# Substitutions in a nanobody directed at a barstar domain

The target is a barstar (barnase inhibitor) domain-containing protein from Erysipelotrichaceae; this sequence may be just one domain of it. The site is mostly helical, spanning Pro55 to Gly75, and includes Asn64 in a loop and Phe88 on a strand.

Target: MKRMIELDPEKIRDKTSMSEYMTQTFFPDQRITNLDALRDSLSELEDDTAIVLTPAAVHAICQNPYAYKVLMVLGKSAEENPHLRIQFRNE

Starting nanobody: EVQLLESGGGLVQPGGSLRLSCAASGRPSDIPMMAWFRQAPGKERELVSEILIFNLKNYADSVKGRFTISRDNSKNTLYLQMNSLKPEDTAVYYCNALVFIEDELIQYWGQGTLVTVSS

Predicted starting complex, target first:
């Protein structure tokens, strides 16, 4: 596994935050401006990547409709791309 | 519209067990969180346990090791197995769900079921 990235709920709280975070963290050569673009870029990811989630982070994400949609995109992408996985860590 | 119906409350002696059930009706396709809350007389409603997407579970410190939350997706039913019950567990227990509908999260509450733990 090449990298592990702990997902911060505040970084995906809305479209602007998600766009900045995903571009800076995962896709510096791309403009991730919406969830469709995010899904497309995740489908092409070739570096082994784990998105790390804690129960507290998932709780916070589930309280925010936009963040929840981002998490669903990540989950679906992880099912479809073997280089991407969601990993859980207790806190 | 989603409706939550609790059952399984009652009177039990200290050290006993109860299993609460919460049936969700309607046709929600996406429920990020279901939870049990409780409210004792004169106290604020408090979270007891929650089950989130990916089957992640959280418990209040006061119930860890004694209570187990679970969900049966085939029956749209949430459960709370309560073991080693203590008088301080006496409360009305409420089922709660956050349902994702048309880009919004909508909170639903059940009517509550009374649990009394008395020696």
């Amino acid at each position: 596994m090449k990298r592990m990235i702990e997902l911060d709920p505040e970084k995906i709280r809305d479209k602007t935050s998600m766009s900045e975070y995903m571009t800076q963290t995962f896709f510096p050569d791309q403009r991730i401006t919406n969830l469709d673009a995010l899904r497309d870029s995740l489908s092409e990811l070739e570096d082994d990547t784990a998105i790390v989630l804690t129960p507290a982070a998932v709780h916070a994400i589930c309280q925010n409709p936009y963040a929840y949609k981002v998490l669903m995109v990540l989950g679906k992408s992880a099912e479809e791309n073997p280089h991407l996985r969601i990993q859980f860590r207790n806190e | 519209e989603v409706q939550l119906l609790e059952s399984g409350g009652g009177l039990v002696q200290p050290g006993g067990s109860l299993r609460l059930s919460c049936a969700a009706s309607g046709r929600p396709s996406d429920i990020p969180m279901m939870a049990w809350f409780r409210q004792a007389p004169g106290k604020e409603r408090e979270l007891v346990s929650e089950i989130l997407i990916f089957n992640l579970k959280n418990y209040a410190d006061s119930v860890k090791g004694r209570f187990t939350i679970s969900r049966d997706n085939s029956k749209n039913t949430l459960y709370l197995q309560m073991n080693s019950l203590k008088p301080e567990d006496t409360a009305v227990y409420y089922c709660n769900a956050l349902v994702f509908i048309e880009d919004e999260l909508i909170q639903y509450w059940g009517q509550g079921t009374l649990v009394t733990v008395s020696s």

Every structure here is predicted, and every verdict on binding is computed from those structures, not measured. Numbering is sequential along each chain, not by an antibody scheme. Each design modifies the incumbent, the best so far, and is compared with it. Substitutions are always in the binder, whose recognition loops are CDR1, CDR2 and CDR3.

## I53V/L56I/F100W/L105V

In CDR2, Ile53 touches target Val58, Cys62, Tyr68 and Leu71, and Leu56 meets Val58 and Phe88. In CDR3, Phe100 covers target Pro65, Tyr68 and Lys69, and Leu105 lies along Gln63 to Pro65. The combination is predicted to be strongly deleterious. No reliable pose emerges, leaving the cause unclear.

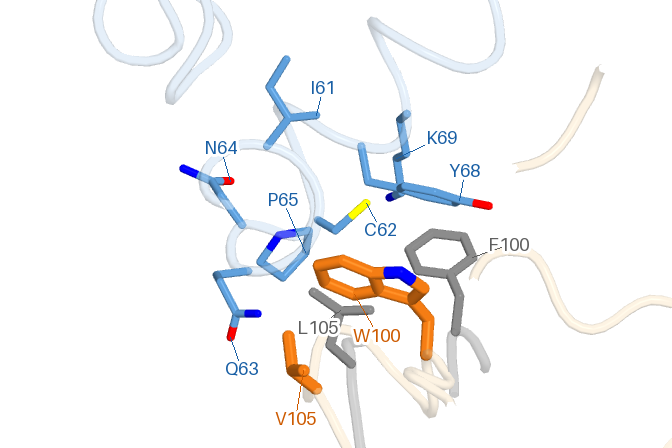
F100W/L105V near target Pro65 and Tyr68, with old side chains gray, new ones orange and target residues blue. Here and below, any dashes link polar atoms that lie close in one sampled model; the text counts only contacts that most of the models share.

## F54S/E104S

Phe54 in CDR2 rests on target Leu71 and Phe88; Glu104 in CDR3 only grazes Pro65. This pair is predicted to diminish binding sharply. The pose is uncertain, but losing a ring from a hydrophobic patch seems the likelier cause.

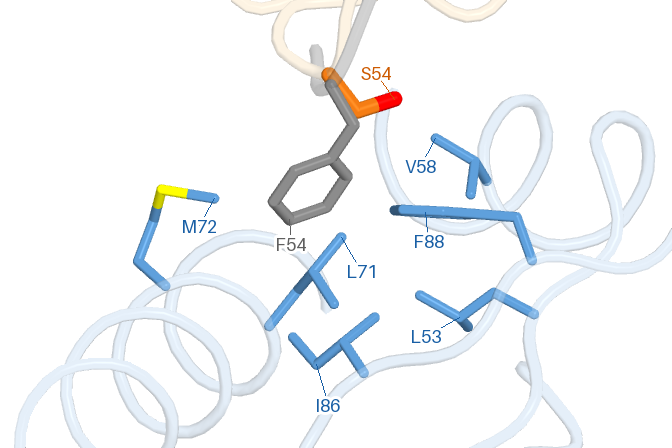
F54S, overlaid on the earlier pose, near target Leu71 and Phe88.

## I53V/L105F

Ile53, against target Val58, Cys62, Tyr68 and Leu71, shrinks, while Leu105, beside Gln63 to Pro65, becomes aromatic. The result is expected to be a stronger binder and becomes the incumbent.

Val53 touches target Val58 and Met72, and Phe105 extends its position's reach to Cys62 and Tyr68. Binder Met33 gains target His59, while Phe54 leaves Phe88 and gains Leu53. The ring's broader coverage may help, though neither substitution is tested alone.

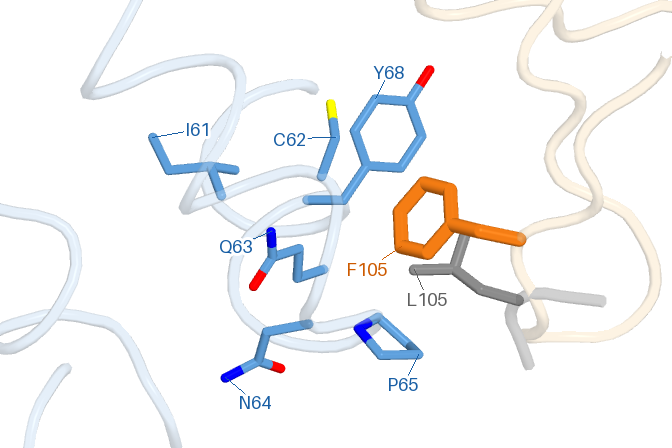
L105F beside target Cys62 to Pro65 and Tyr68.

## F54A/L56Y/N58Y/F100Y

Phe54 now nestles among target Leu53, Leu71, Met72, Gly75 and Ile86. Leu56 touches target Leu53 and Phe88, Asn58 (also CDR2) touches Pro55, and Phe100 touches Pro65 and Tyr68. Binding is predicted to fall steeply. There is no dependable pose, but alanine probably leaves the hydrophobic patch underfilled.

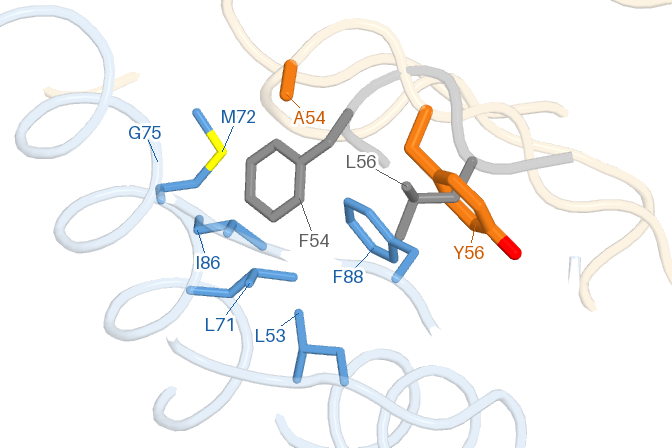
F54A/L56Y near target Leu53, Leu71 and Phe88.

## L56S/N58D/F100W/F105W

Leu56 and Asn58, against target Leu53, Phe88 and Pro55, become more polar; both phenylalanines around target Pro65 and Tyr68 grow. A much weaker binder is expected. No arrangement is convincing, and either lost hydrophobic contact or crowding could be responsible.

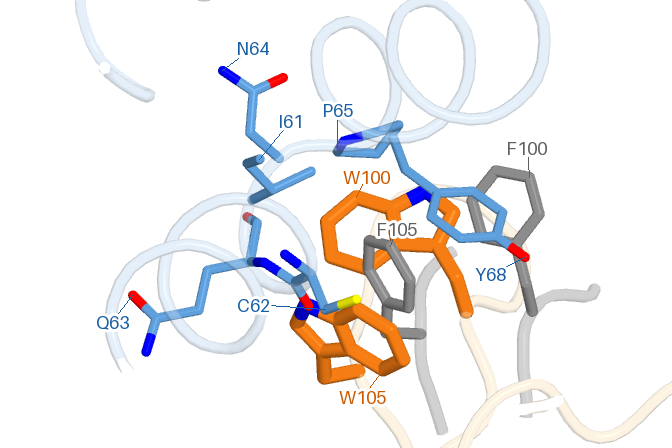
F105W/F100W, overlaid on the earlier pose, near target Pro65 and Tyr68.

## M33L/F100L

Met33 in CDR1 contacts target His59 and Cys62, and Phe100 contacts Pro65 and Tyr68. The two leucines are predicted to be highly deleterious. Leu33 merely brushes target His59 and Gln63, while Leu100 keeps the ring's partners. Methionine's reach may matter, as may the ring's flat surface.

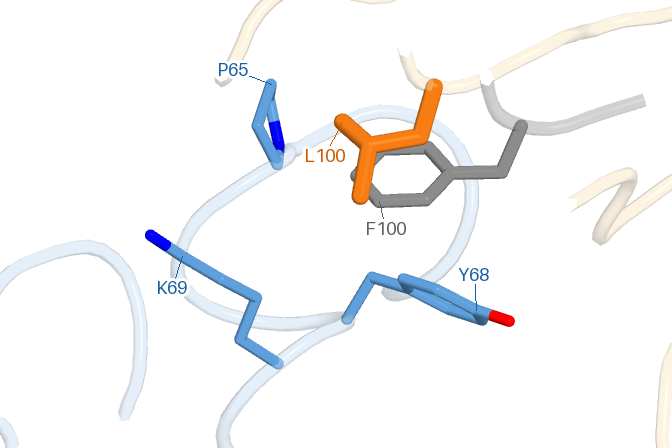
F100L beside target Pro65, Tyr68 and Lys69.

## D30N/L56F/F100L/F105I

Asp30 in CDR1 hydrogen-bonds to target Tyr68, Leu56 touches Leu53 and Phe88, and both CDR3 rings flank Pro65. The substitutions are predicted to diminish binding greatly.

Asn30 keeps the hydrogen bond and Leu100 adds target Lys69, but Phe56 loses Leu53, and Ile105 misses Cys62 and Tyr68. Removing both rings may leave this surface poorly covered.

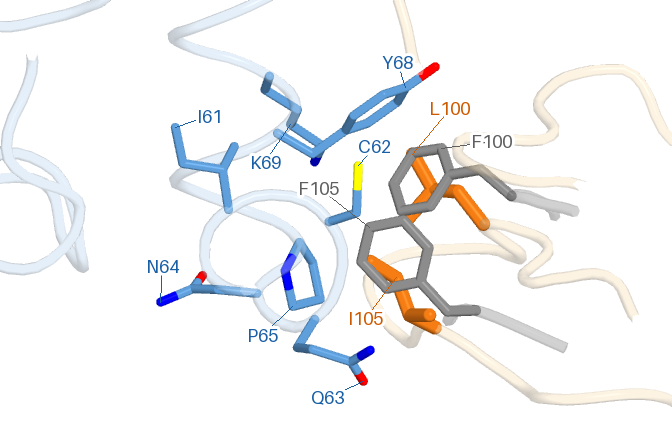
F105I/F100L near target Pro65, Tyr68 and Lys69.

## P28V/L52S/F100L/F105I

Pro28 in CDR1 has no consistent partner, Leu52 in CDR2 touches target Pro55 and Val58, and the CDR3 rings share Pro65 and Tyr68. This design is expected to be a far weaker binder.

Val28 stays unengaged, Ser52 hardly reaches target Val58, Leu100 retains only Tyr68, and Ile105 only Asn64 and Pro65. Thinner packing in both loops is the likely reason.

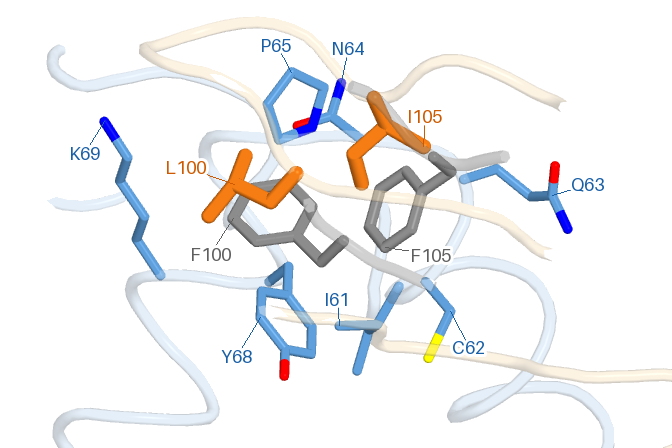
F105I/F100L near target Asn64, Pro65 and Tyr68.

## P32A/L56I/L98F/F100E

Pro32 in CDR1 leans on target Tyr68, Leu56 on Leu53 and Phe88, and Phe100 on Pro65 and Tyr68; Leu98 in CDR3 skims Cys62. Predicted binding drops heavily. The pose is unresolved, though glutamate's charge seems ill suited to packing against rings.

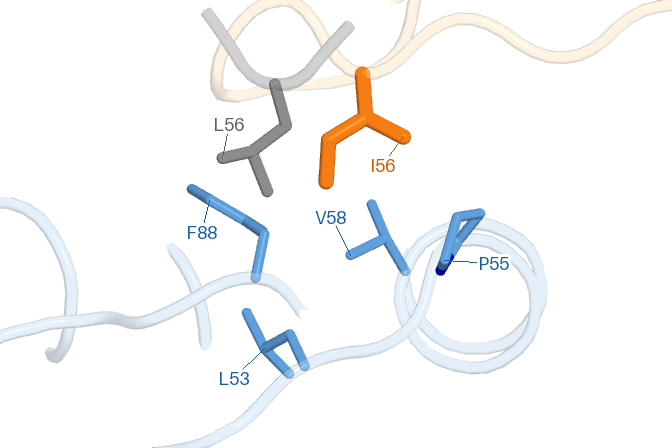
L56I near target Leu53 and Phe88.

## N55G/F105I

Asn55 in CDR2 makes no lasting contact, whereas Phe105 spans target Cys62 to Pro65 and Tyr68. The pair is predicted to be markedly deleterious.

Gly55 remains free, Ile105 keeps only target Gln63 and Pro65, and binder Val53 loses target Val58 while gaining Tyr68. Reduced packing may hurt in this context, or glycine may loosen CDR2.

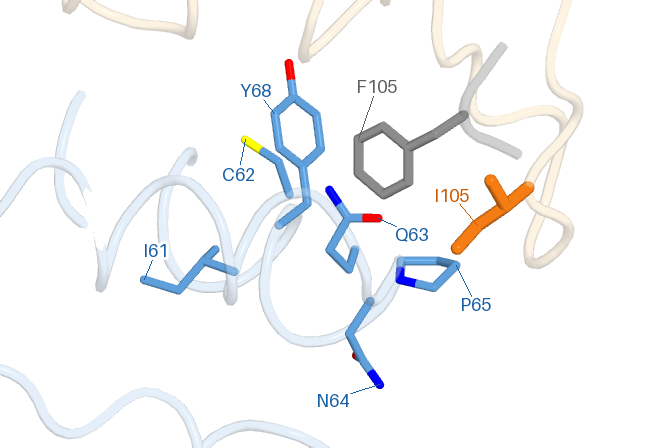
F105I beside target Gln63 and Pro65.

## D30A/V53L/L98A/D103Q

Asp30 hydrogen-bonds to target Tyr68, Val53 touches Val58 and Met72, Leu98 grazes Cys62, and Asp103 in CDR3 forms a salt bridge with Lys69. The prediction is much weaker binding, with no trustworthy pose. Alanine cannot make that hydrogen bond, nor glutamine the salt bridge, which may explain the loss.

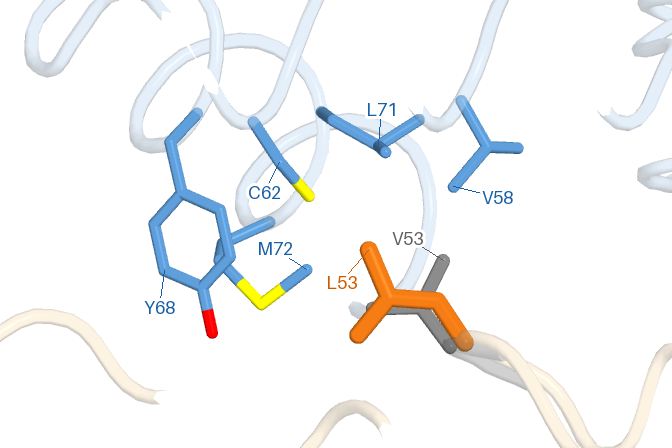
V53L near target Val58 and Met72.

## M33F/F54I/K57R/L98P

Met33 meets target His59 and Cys62, and Phe54 occupies the patch around Leu71. Lys57 in CDR2 brushes target Phe88 and Asn90, and Leu98 brushes Cys62. These changes are predicted to diminish binding severely. No pose is credible; altered packing or a backbone strained by proline could contribute.

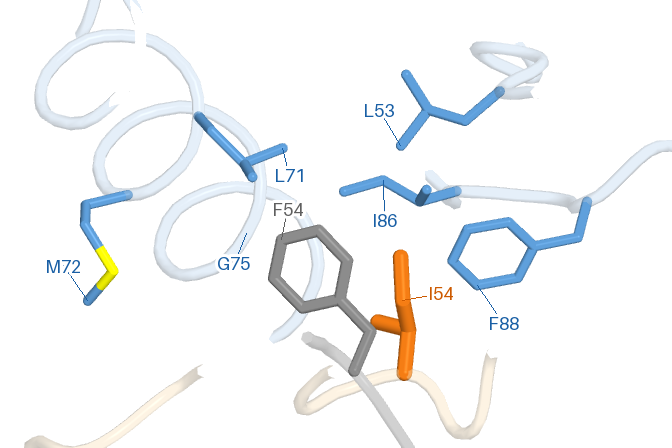
F54I near target Leu71, Met72 and Phe88.

## P32G/M33I/F54P/F105K

Pro32 touches target Tyr68, Met33 touches His59 and Cys62, Phe54 sits by Leu71, and Phe105 covers Cys62 to Pro65 and Tyr68. A far weaker binder is expected. Placement is uncertain, but removing one proline and adding another could reshape both CDR1 and CDR2.

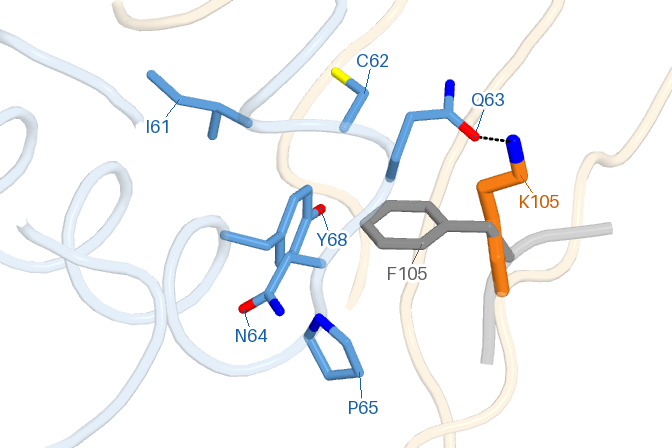
F105K near target Cys62, Pro65 and Tyr68.

## V53T/L56V/N58I/F105I

Val53 contacts target Val58 and Met72, Leu56 contacts Leu53 and Phe88, Asn58 contacts Pro55, and Phe105 spans Cys62 to Pro65 and Tyr68. Together, the substitutions are predicted to boost binding, making this the incumbent.

Thr53 meets target Cys62, Tyr68 and Met72; Val56 meets Pro55, Val58 and Phe88; and Ile58 offers Pro55 a nonpolar partner. Ile105 retains only target Pro65, but Phe100 spreads over the surface Phe105 had covered, and Phe54 regains Phe88. F105I also appears in designs predicted to be weaker, so the revised CDR2 plausibly allows a fit in which one CDR3 ring suffices.

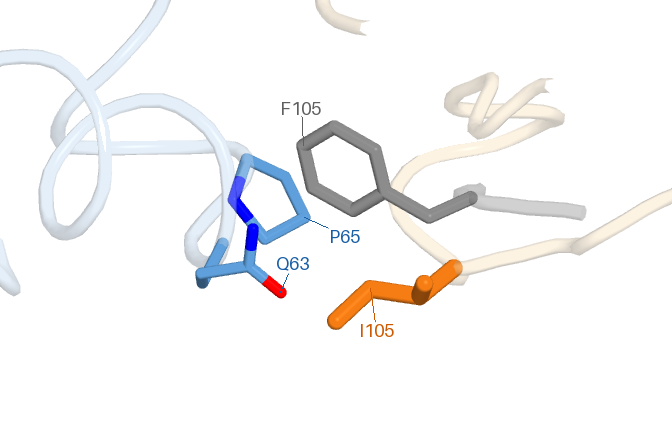
F105I near target Gln63 and Pro65, with the old binder overlaid on the new pose.

## D30W/E50I/F54R/F100L

Asp30 hydrogen-bonds to target Tyr68, and Glu50 in CDR2 to His59. Phe54 touches target Leu71, Met72 and Phe88, while Phe100 covers Cys62 to Pro65 and Tyr68. The set is predicted to be very deleterious and yields no clear pose. It probably sacrifices hydrogen bonding while putting charge on a hydrophobic patch.

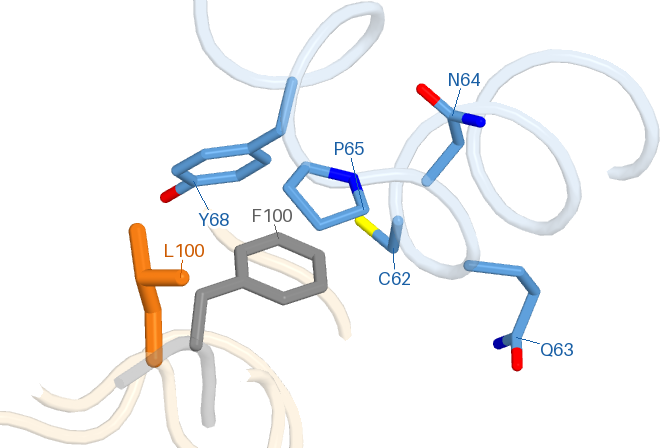
F100L, overlaid on the earlier pose, near target Cys62, Pro65 and Tyr68.

## P32N/K57E/F100L/I105S

Pro32 and Phe100 both contact target Cys62 and Tyr68, Ile105 touches Pro65, and Lys57 has no regular partner. Modelled binding declines sharply. Without a reliable pose, lost nonpolar coverage around target Pro65 and Tyr68 is only a guess.

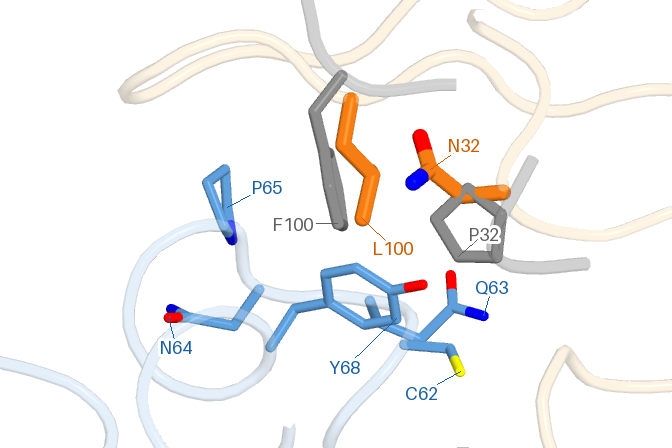
F100L/P32N, overlaid on the earlier pose, near target Cys62 and Tyr68.

## D30Y/L52F/L98F/F100H

Asp30 bonds to target Tyr68, Leu52 touches Val58, His59 and Cys62, Leu98 skims Cys62 and Gln63, and Phe100 lies over Cys62 to Pro65 and Tyr68. This design is expected to bind far more weakly. Its placement is doubtful; the added rings may crowd the interface.

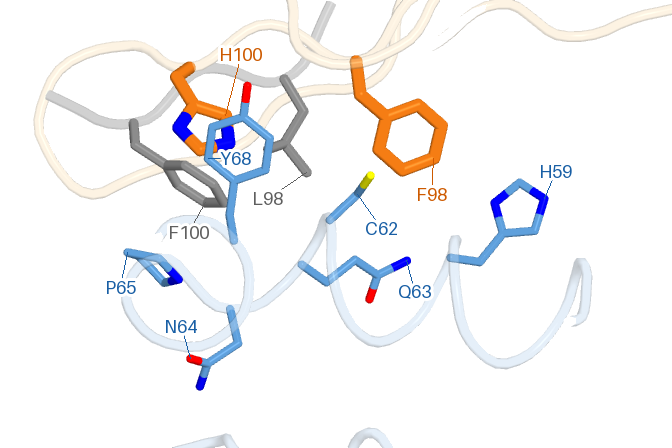
F100H/L98F near target Cys62, Gln63 and Tyr68.

## P32Y/T53Y/V56L/F100V

Pro32, Thr53 and Phe100 converge on target Cys62 and Tyr68, while Val56 touches Pro55, Val58 and Phe88. The changes are predicted to be strongly deleterious. No firm pose results, but tyrosines may overfill tight positions while valine underfills the ring's space.

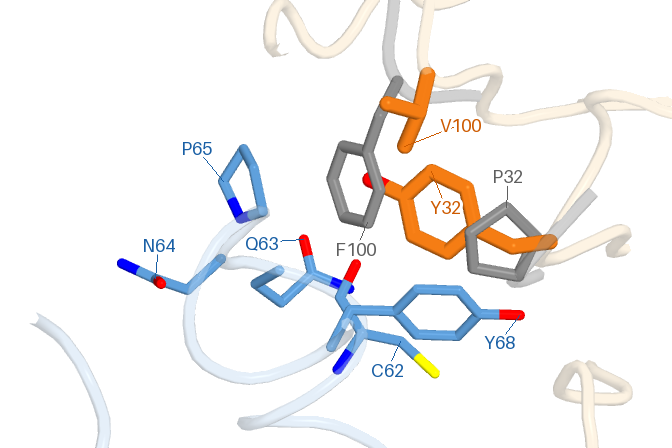
F100V/P32Y, overlaid on the earlier pose, near target Cys62, Pro65 and Tyr68.

## What this target wants

The best design is the one produced by V53T/L56V/N58I/F105I, which differs from the start by I53T/L56V/N58I/L105I. It has a confidently modelled interface and is expected to be a far stronger binder than the starting nanobody.

Final nanobody: EVQLLESGGGLVQPGGSLRLSCAASGRPSDIPMMAWFRQAPGKERELVSEILTFNVKIYADSVKGRFTISRDNSKNTLYLQMNSLKPEDTAVYYCNALVFIEDEIIQYWGQGTLVTVSS

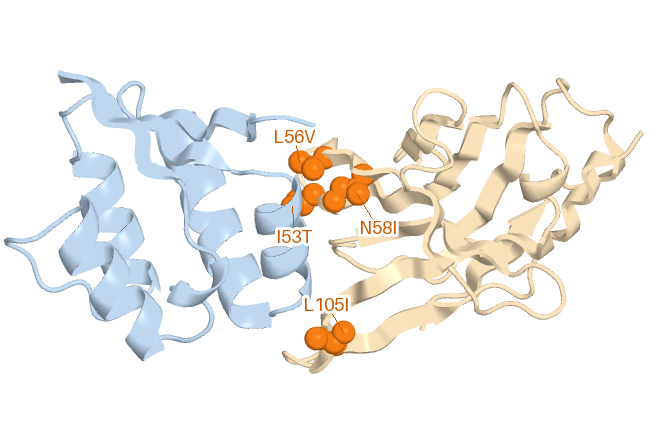
The final complex, target pale blue and binder pale orange, with side chains that differ from the start as orange spheres.

The predictions favor two aromatic anchors on the binder: Phe54 against target Leu71, Met72 and Phe88, and Phe100 across Cys62 to Pro65 and Tyr68. Every design replacing either is predicted to be much weaker, although none changes them alone.

Around these anchors, they favor compact or aliphatic side chains: Pro32 and Thr53 at target Cys62 and Tyr68, Leu52 at Val58 and His59, Val56 and Ile58 at Pro55, and Ile105 at Pro65. The preference at position 105 appears to depend on the accompanying CDR2. The favored polar pairings are binder Asp30 with target Tyr68, Glu50 with His59, and Asp103 with Lys69.

The predictions argue against replacing the anchors, stripping those polar partners, putting charge on hydrophobic patches, or adding bulk near target Cys62 and Tyr68 through positions 32 and 53. Because the substitutions come in groups, each preference remains an inference.